Target, the divalent-cation tolerance protein CutA from Micrococcales: MNDVVEVIVTGPPDFMQKLVETLIGERLIACGQLAPIMSTYRWQGAVENATEVRAILHTTRECSDLVMRRIQEEHPYEVPCILISPVMAGNSRYLAWVAQETHKGPSSS

Starting binder, a nanobody (VHH): QVQLQESGGGLVQPGGSLRLSCAASGSLLSSYKIGWYRQPPGKQREWVATILPDGSTFYADSVKGRFAISRDNAKNTVYLQMNDLKPEDTAVYYCNARKGDTSSWGQGTQVTVSS

Predicted structure:
């Protein structure tokens, strides 16, 4: 059973870029994949359309609570989209790499 | 719990400028995520700008290049400098301070941009 989870978060482009860089630098995620998206949603009684960025983050189950809390603390939206899904299966070398890159090594910082 | 008081709103002509202030009491803002939000007449509240504890700033596309958020830790106050104001900037502006699960809102200050 692998320990990898996928975290989906959406938000403003500059914030999402900064977020991914920060989380990688702190070794809370191994990878952040960013894509421009168009969102349609209901908010406070109205249907809204927005251009934003969706990030797919790869990390471990162990780190996922810290990742969620960190995103929540920094995210500019009132109700940000932050979802965590287990990865059922994947390329074994990739899964191992994710686990390797999401733990603090000795003397890393 | 932090308490917030917005000020600096008013009536201004298109192209004008205003500086909003969000003064805090009860706690220091330096460790908070501070955001400005606005609610236009008859519409839902929308995000405008954010400043993080590390000083990073982010802006909604509609205000980027015209608005600037800043923080003065000595005065425990966050500012929103609004330049080149347009009629669509008319709204009640609120500041929000967030730390952990705690979120505090001010009462709002009215900005009206009209010819």
């Amino acid at each position: 059973m692998n320990d990898v989870v996928e975290v989906i978060v959406t938000g403003p482009p500059d914030f999402m870029q900064k977020l991914v860089e920060t989380l990688i630098g702190e070794r809370l995620i191994a990878c952040g994949q960013l894509a421009p998206i168009m969102s349609t949603y209901r908010w406070q009684g109205a249907v809204e359309n927005a251009t934003e960025v969706r990030a797919i983050l790869h990390t471990t189950r162990e780190c996922s609570d810290l990742v969620m809390r960190r995103i929540q603390e920094e995210h500019p939206y009132e109700v940000p989209c932050i979802l965590i899904s287990p990865v059922m299966a994947g390329n074994s070398r990739y899964l191992a790499w994710v686990a390797q890159e999401t733990h603090k090594g000795p003397s890393s910082s | 719990q932090v308490q917030l008081q917005e000020s600096g709103g008013g009536l201004v002509q298109p192209g004008g400028s205003l500086r909003l202030s969000c003064a805090a009491s009860g706690s220091l803002l330096s460790s908070y995520k501070i955001g400005w939000y606005r609610q236009p007449p008859g519409k839902q509240r929308e995000w405008v700008a954010t400043i993080l504890p590390d000083g990073s700033t982010f802006y909604a596309d509609s205000v980027k290049g015209r608005f600037a958020i800043s923080r003065d830790n000595a005065k425990n106050t966050v500012y929103l400098q609004m330049n080149d104001l347009k009629p669509e900037d008319t709204a009640v502006y609120y500041c929000n301070a967030r730390k952990g699960d705690t979120s505090s809102w001010g009462q709002g200050t009215q900005v009206t941009v009209s010819s």

The site on the target includes helical residues (D14, F15, K18 and Q72 to E74), the loop from H75 to E78, and P12, W43 and Q44. The nanobody meets it with both CDR and framework residues. Numbering runs sequentially along each chain, not by an antibody scheme, and residues belong to the binder unless marked as the target's. All structures and binding effects here are computed predictions, not experimental findings.

Each candidate is built on, and compared with, the best design so far, called the parent. Its changes are dropped unless it becomes the new parent.

## Candidate 1: K33H+D54I+R98L

K33 in CDR1 hydrogen-bonds to the backbone of target Q72, E73 and H75. D54 in CDR2 forms a salt bridge with target K18, and R98 in CDR3 bonds to the backbone of target Y77. Here K33H+D54I+R98L sharply lowers predicted binding. No reliable pose emerges, perhaps because three polar anchors go at once.

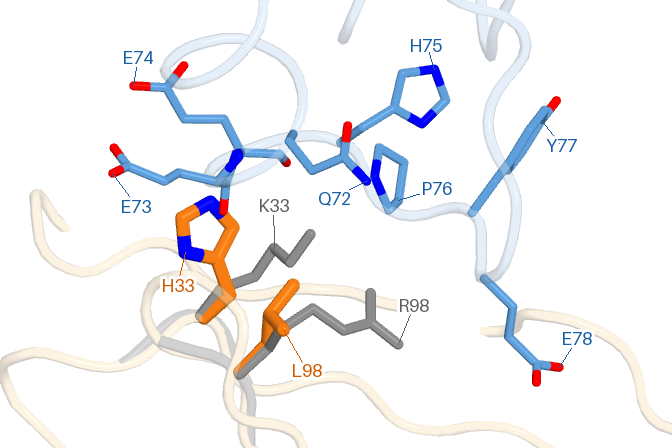
K33H and R98L laid onto the parent's pose near target Q72 to E78, with old side chains gray, new ones orange and target residues blue. The close-ups each come from a single predicted structure, whose polar contacts are dashed; the text counts only contacts that most of the models share.

## Candidate 2: P53I+F58Y

Both positions are in CDR2, where P53 makes no lasting contact and F58 lies against target D14, F15 and K18. The P53I+F58Y variant is predicted to bind far worse. Its placement is uncertain. Losing proline may loosen the loop, or the added hydroxyl may fit poorly.

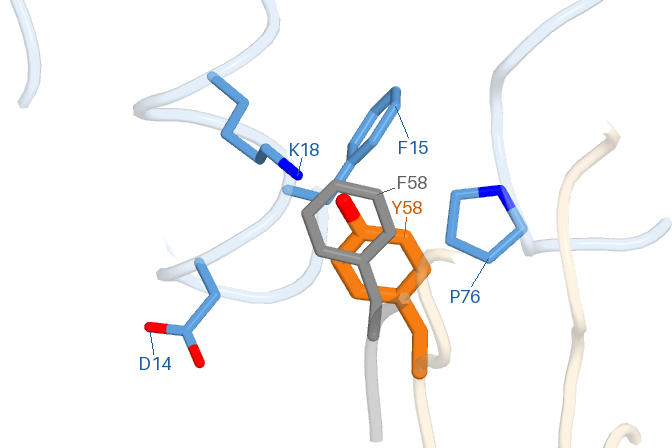
F58Y beside target D14, F15, K18 and P76.

## Candidate 3: K33Y+D54W+F58M

These changes replace the lysine that holds the target backbone and two residues that meet target K18. Carrying K33Y+D54W+F58M, the binder falls far short of the parent in modelled binding. It finds no clear pose. Bulky rings probably substitute poorly for charged groups, and methionine lacks the flat face of F58.

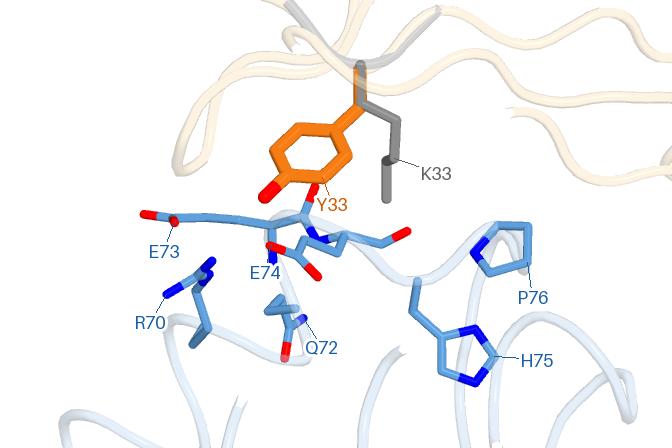
K33Y laid onto the parent's pose near target R70 and Q72 to P76.

## Candidate 4: S31I+I34V+T57I

S31 and I34 in CDR1 and T57 in CDR2 have no consistent contact with the target. If S31I+I34V+T57I is made, binding is expected to be better, and this becomes the parent. The new residues make no steady contact either, so contacts do not explain the gain. An effect on loop shape is possible.

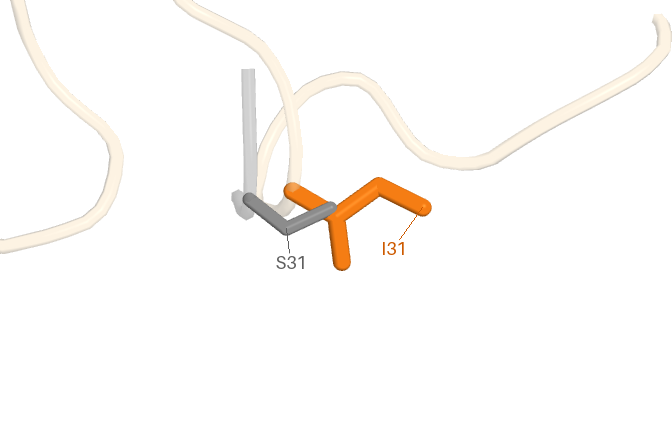
S31I, with no target residue close enough to draw.

## Candidate 5: K33R+S56D+F58L

In this parent, K33 bonds to the backbone of target Q72 and H75, S56 in CDR2 grazes target K18, and F58 covers target D14, F15 and K18. Here K33R+S56D+F58L greatly lowers computed binding, leaving no dependable pose. Arginine keeps the charge at 33, so the cause may be its shape or the lost ring at 58.

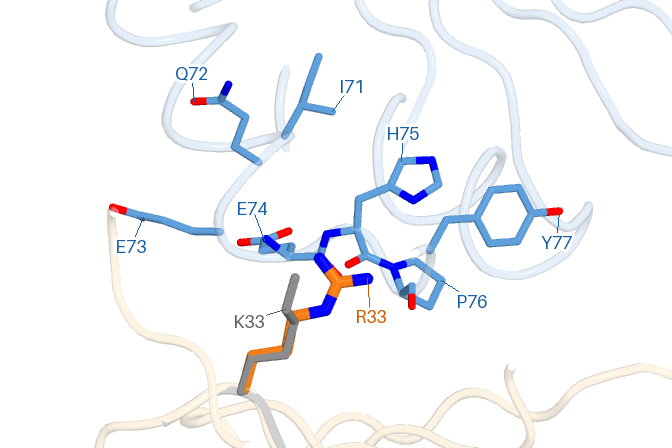
K33R laid onto the parent's pose near target I71 to Y77.

## Candidate 6: L52H+S56T+F58M

L52 in CDR2 rests on target E74, while S56 and F58 sit by target K18. The L52H+S56T+F58M variant is modelled as binding much worse. Its position is unresolved. Two hydrophobic contacts change together, and either could matter.

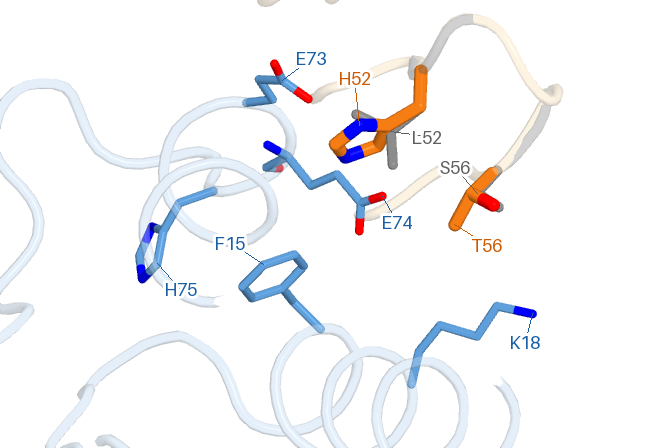
L52H and S56T laid onto the parent's pose near target F15, K18 and E73 to H75.

## Candidate 7: L52F

Only the leucine against target E74 changes. With L52F, the binder is predicted to underperform the parent by a wide margin. No convincing pose results, which suggests that extra hydrophobic bulk alone does not suit this spot beside an acidic residue.

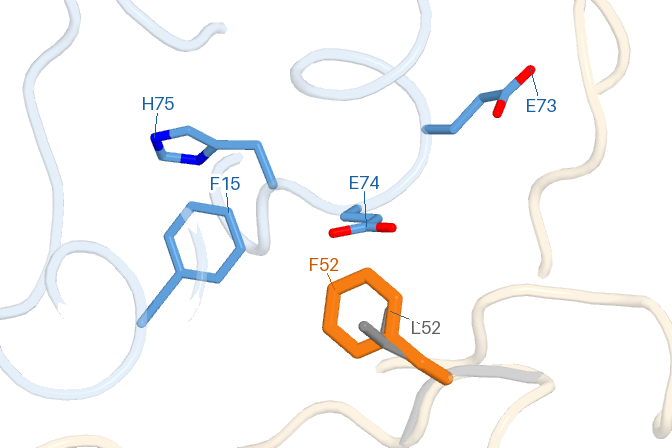
L52F laid onto the parent's pose near target F15 and E73 to H75.

## Candidate 8: K33Q+S56W

Besides making its backbone bonds, K33 lies along target E73 to H75, and S56 just reaches target K18. If K33Q+S56W is made, binding is expected to be far poorer. The binder cannot be placed reliably. Glutamine can donate hydrogen bonds but lacks the charge that probably suits this acidic helix end, and tryptophan may crowd target K18.

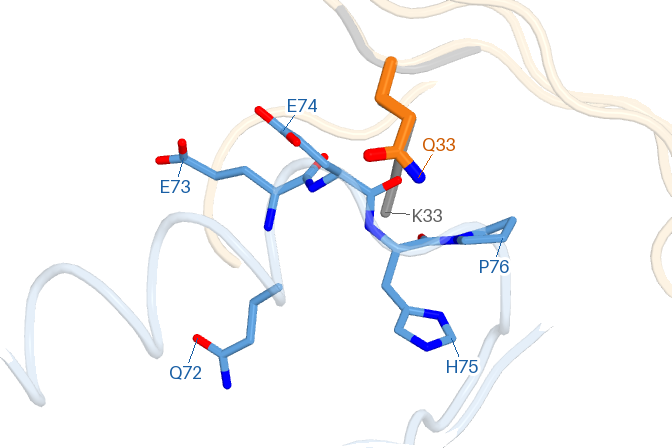
K33Q laid onto the parent's pose near target Q72 to P76.

## Candidate 9: K33N+T50R+F58L

T50 in CDR2 brushes target P76, and it changes along with the backbone-binding K33 and the F58 ring on target F15. Here K33N+T50R+F58L lowers predicted binding steeply, with no settled pose. Asparagine may be too short to reach the target backbone, and arginine too large for position 50.

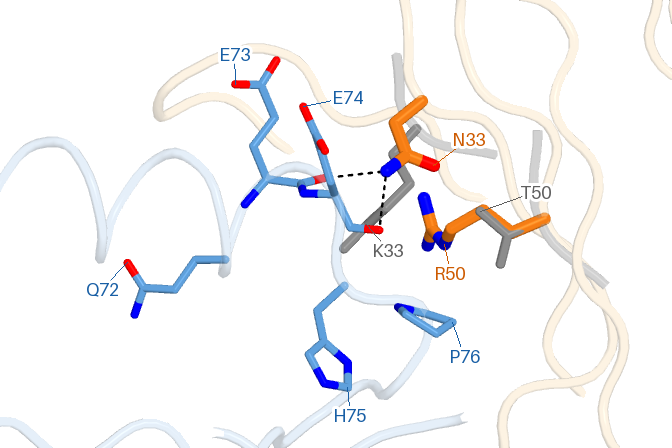
K33N and T50R beside target Q72 to P76.

## Candidate 10: L52Y

The leucine on target E74 is again the only residue replaced. The L52Y variant is predicted to bind better and becomes the parent.

Y52 lies against target F15 and E74 and hydrogen-bonds to the backbone of target E74. Since phenylalanine fares so badly, the hydroxyl probably makes the difference by anchoring the ring. Elsewhere, D54 regains the salt bridge to target K18 seen in the starting design, and D101 comes near the like-charged target E73. K33 loses its bond to target Q72 and some packing, but bonds to the backbone of target E73 and H75.

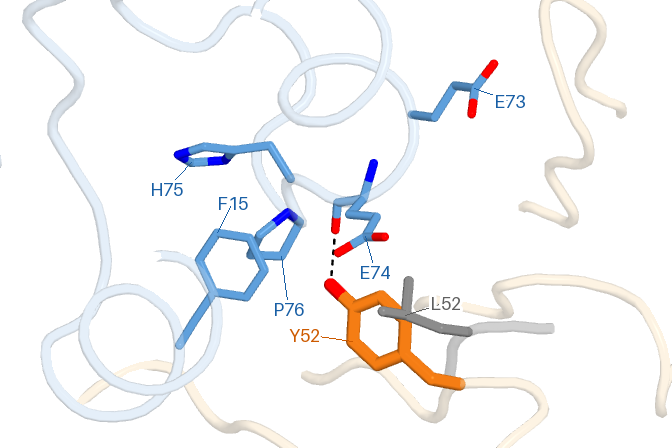
L52Y beside target F15 and E73 to P76.

## Candidate 11: K33L+S56D+F58Y

K33 holds the backbone of target E73 and H75, S56 skims target K18, and F58 rests on the same helix. Carrying K33L+S56D+F58Y, the binder trails the parent badly in computed binding. No trustworthy pose appears. Leucine cannot make lysine's hydrogen bonds, a plausible cause, though F58Y may also contribute.

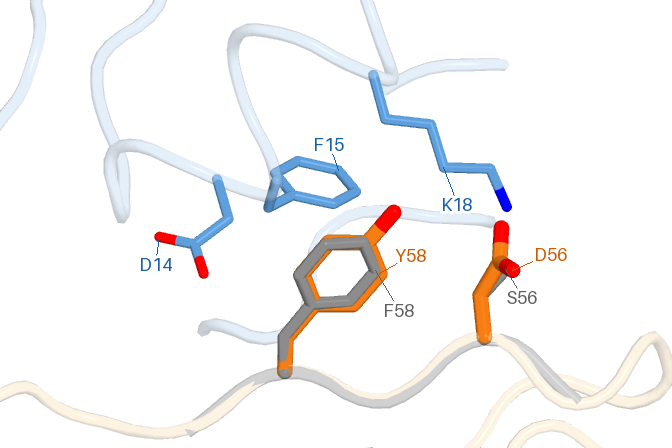
F58Y and S56D laid onto the parent's pose near target D14, F15 and K18.

## Candidate 12: T50V+S56D

T50 and S56 make only glancing contact, with target P76 and K18 respectively. If T50V+S56D is made, binding is expected to be better, and both changes pass into the new parent.

V50 still only brushes target P76, but D56 lies against target K18 and forms a salt bridge with it. Y52 now reaches that lysine too. The G100 backbone bonds to target E73, binder Q44 gains a backbone bond to target Q44, and D101 no longer sits close to target E73. The new charge pair is the likeliest reason, although neither change is tested alone. The earlier losses involving S56D probably came from the changes accompanying it.

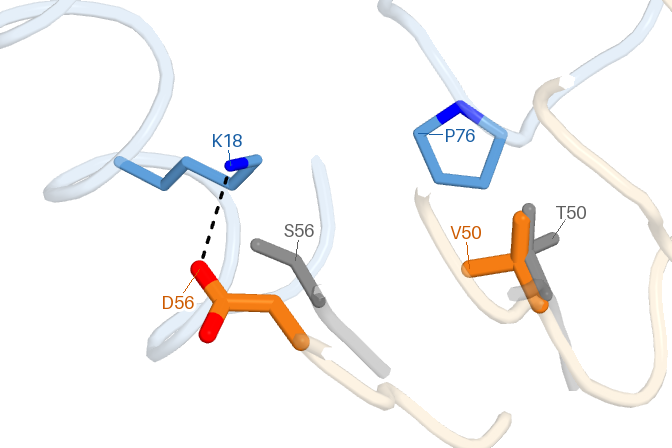
S56D and T50V beside target K18 and P76.

## Candidate 13: K33Y+R98H+G100R

All three positions meet target E73: K33 bonds to its backbone, R98 now leans on it, and G100 in CDR3 bonds to it through the binder's main chain. Here K33Y+R98H+G100R lowers modelled binding severely. The pose is undefined, and a new arginine at 100 apparently cannot make up for the two positive residues removed.

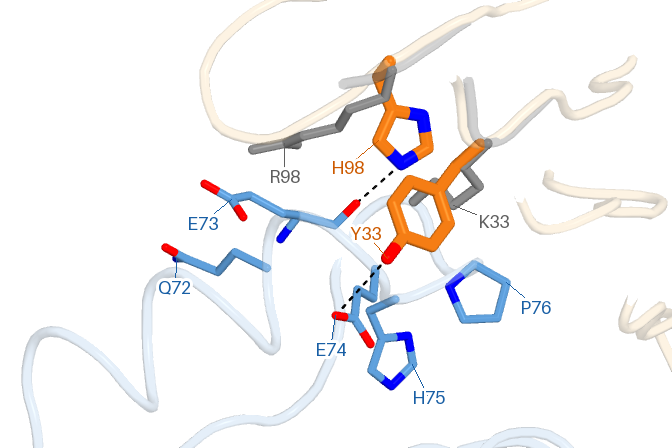
K33Y and R98H beside target Q72 to P76.

## Candidate 14: D54S+D56E+F58L

D54 and D56 both pair with target K18, and F58 spans target D14, F15 and K18. The D54S+D56E+F58L variant is predicted to bind worse. S54 and E56 make no lasting contact, L58 keeps only target F15, and Y52 comes away from target F15 and K18. Releasing that lysine probably explains the loss. Glutamate keeps the charge at 56 but, in this combination, not the salt bridge.

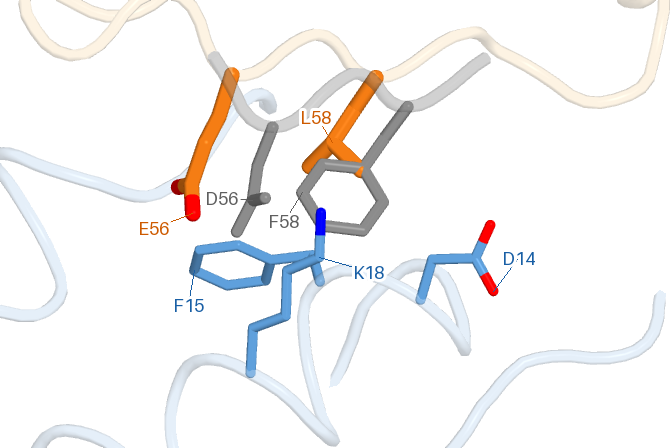
F58L and D56E beside target D14, F15 and K18.

## Candidate 15: V50I+R98L+D101L

V50 grazes target P76, R98 rests on target E73, and D101 in CDR3 just reaches target R69. With V50I+R98L+D101L, the binder is computed to bind far less well than the parent. It has no reliable pose. Two leucines probably suit this charged edge of the site poorly.

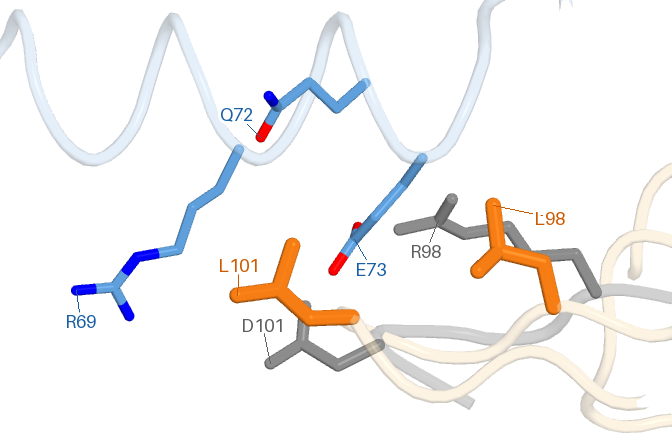
R98L and D101L beside target R69, Q72 and E73.

## Candidate 16: Y52N+G100H

Y52 touches target F15, K18 and E74, and the G100 backbone bonds to target E73. If Y52N+G100H is made, binding is expected to be poorer.

N52 keeps the packing and backbone bond at target E74 but misses target F15 and K18. H100 bonds to target E73, while K33 loses its bond there. D54 gives up target K18 and sits near the like-charged target E74. This suggests that a hydrogen bond at 52 does not replace the ring, though G100H may share the blame.

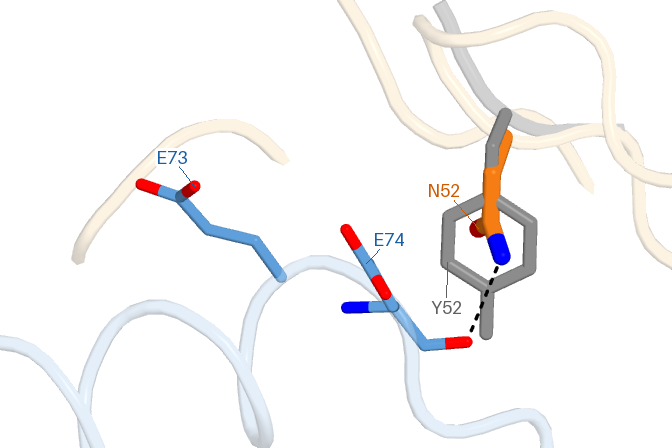
Y52N beside target E73 and E74, with the parent laid onto the new pose.

## Candidate 17: Y52G+F58R+R98K

The Y52 and F58 rings both lie on target F15 and K18, and R98 lies on target E73. Here Y52G+F58R+R98K lowers predicted binding drastically, and no clear pose remains. Removing both rings while placing a positive charge near target K18 is a likely cause.

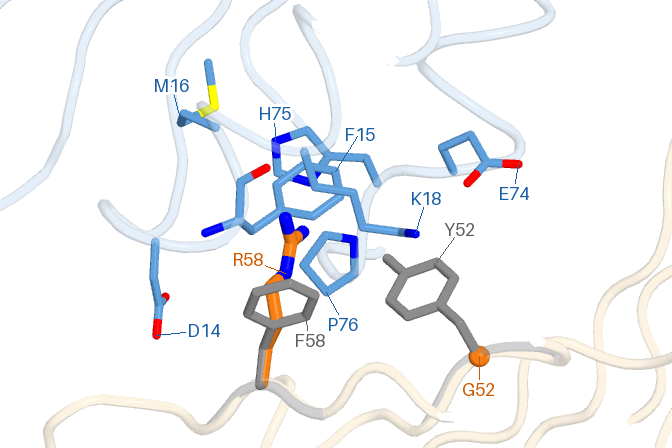
F58R and Y52G laid onto the parent's pose near target D14, F15, K18 and E74 to P76.

## Candidate 18: Y52S

This change trades the tyrosine spanning target F15, K18 and E74 for a much shorter hydroxyl side chain. The Y52S variant is modelled as binding worse. S52 has no steady contact and D54 loses its salt bridge, although R98 gains a bond to the backbone of target Q72. The ring seems to supply both packing and the reach that the hydroxyl needs.

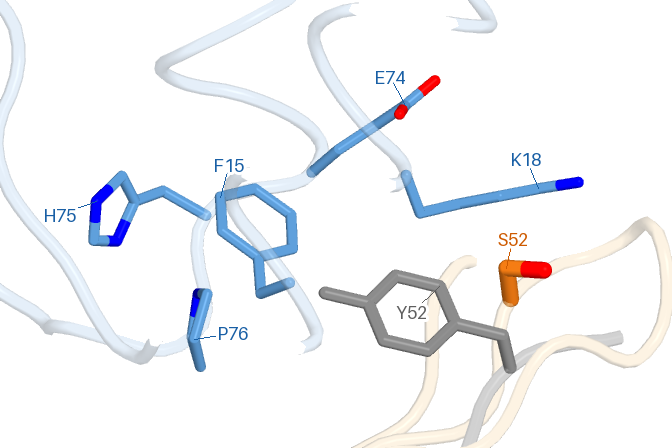
Y52S beside target F15, K18 and E74 to P76.

## Candidate 19: R98Q

R98 lies against target E73. Carrying R98Q alone, the binder falls far below the parent in predicted binding. Q98 only skims target Q72 and E73, Y52 loses contact with target K18, and binder Q44 loses its backbone bond to target Q44. Arginine's length and positive charge probably suit this acidic patch, even without a salt bridge.

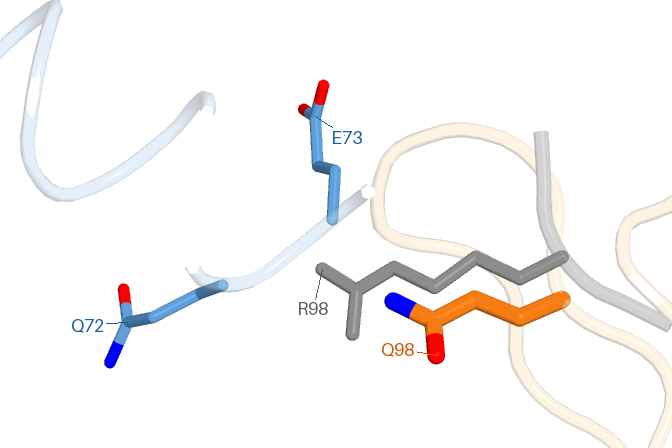
R98Q beside target Q72 and E73.

## The resulting design

The best design is candidate 12, which carries S31I+I34V+T50V+L52Y+S56D+T57I. It is predicted to bind far better than the starting nanobody, and its interface is modelled with confidence.

Its sequence: QVQLQESGGGLVQPGGSLRLSCAASGSLLSIYKVGWYRQPPGKQREWVAVIYPDGDIFYADSVKGRFAISRDNAKNTVYLQMNDLKPEDTAVYYCNARKGDTSSWGQGTQVTVSS

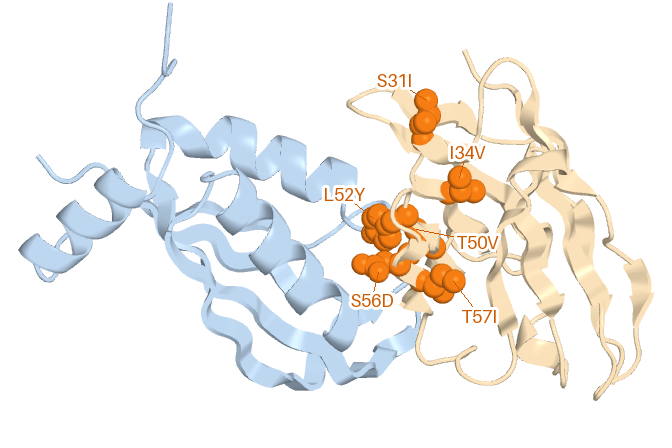
The whole final complex, with the target pale blue, the binder pale orange and the side chains that differ from the start as orange spheres.

## What this target wants

The predictions favor a binder that matches two oppositely charged patches. At the acidic helix end around target E73 and E74, they favor lysine at 33, bonding to the target backbone, and arginine at 98. A single change supports the arginine directly. Every candidate that replaces K33 fares far worse, but each has other changes too.

Around target K18, they favor aspartates at 54 and 56, with rings at 52 and 58 covering that lysine and target F15. Position 52 does best with tyrosine, which combines packing with a hydrogen bond, whereas phenylalanine and serine each lower predicted binding. Phenylalanine looks best at 58, although it is never changed alone.

The framework supplies the rest: Y37, R45, W47 and W105 along target P76 to E78, K43 and Q44 at target W43 and Q44, and K64 paired with target D14. Substitutions there are untested. I31, V34, V50 and I57 arrive in favorable combinations but have little or no target contact.

The predictions argue against removing the positive residues facing target E73, stripping the acids and rings from around target K18, or adding a ring at 52 that cannot hydrogen-bond.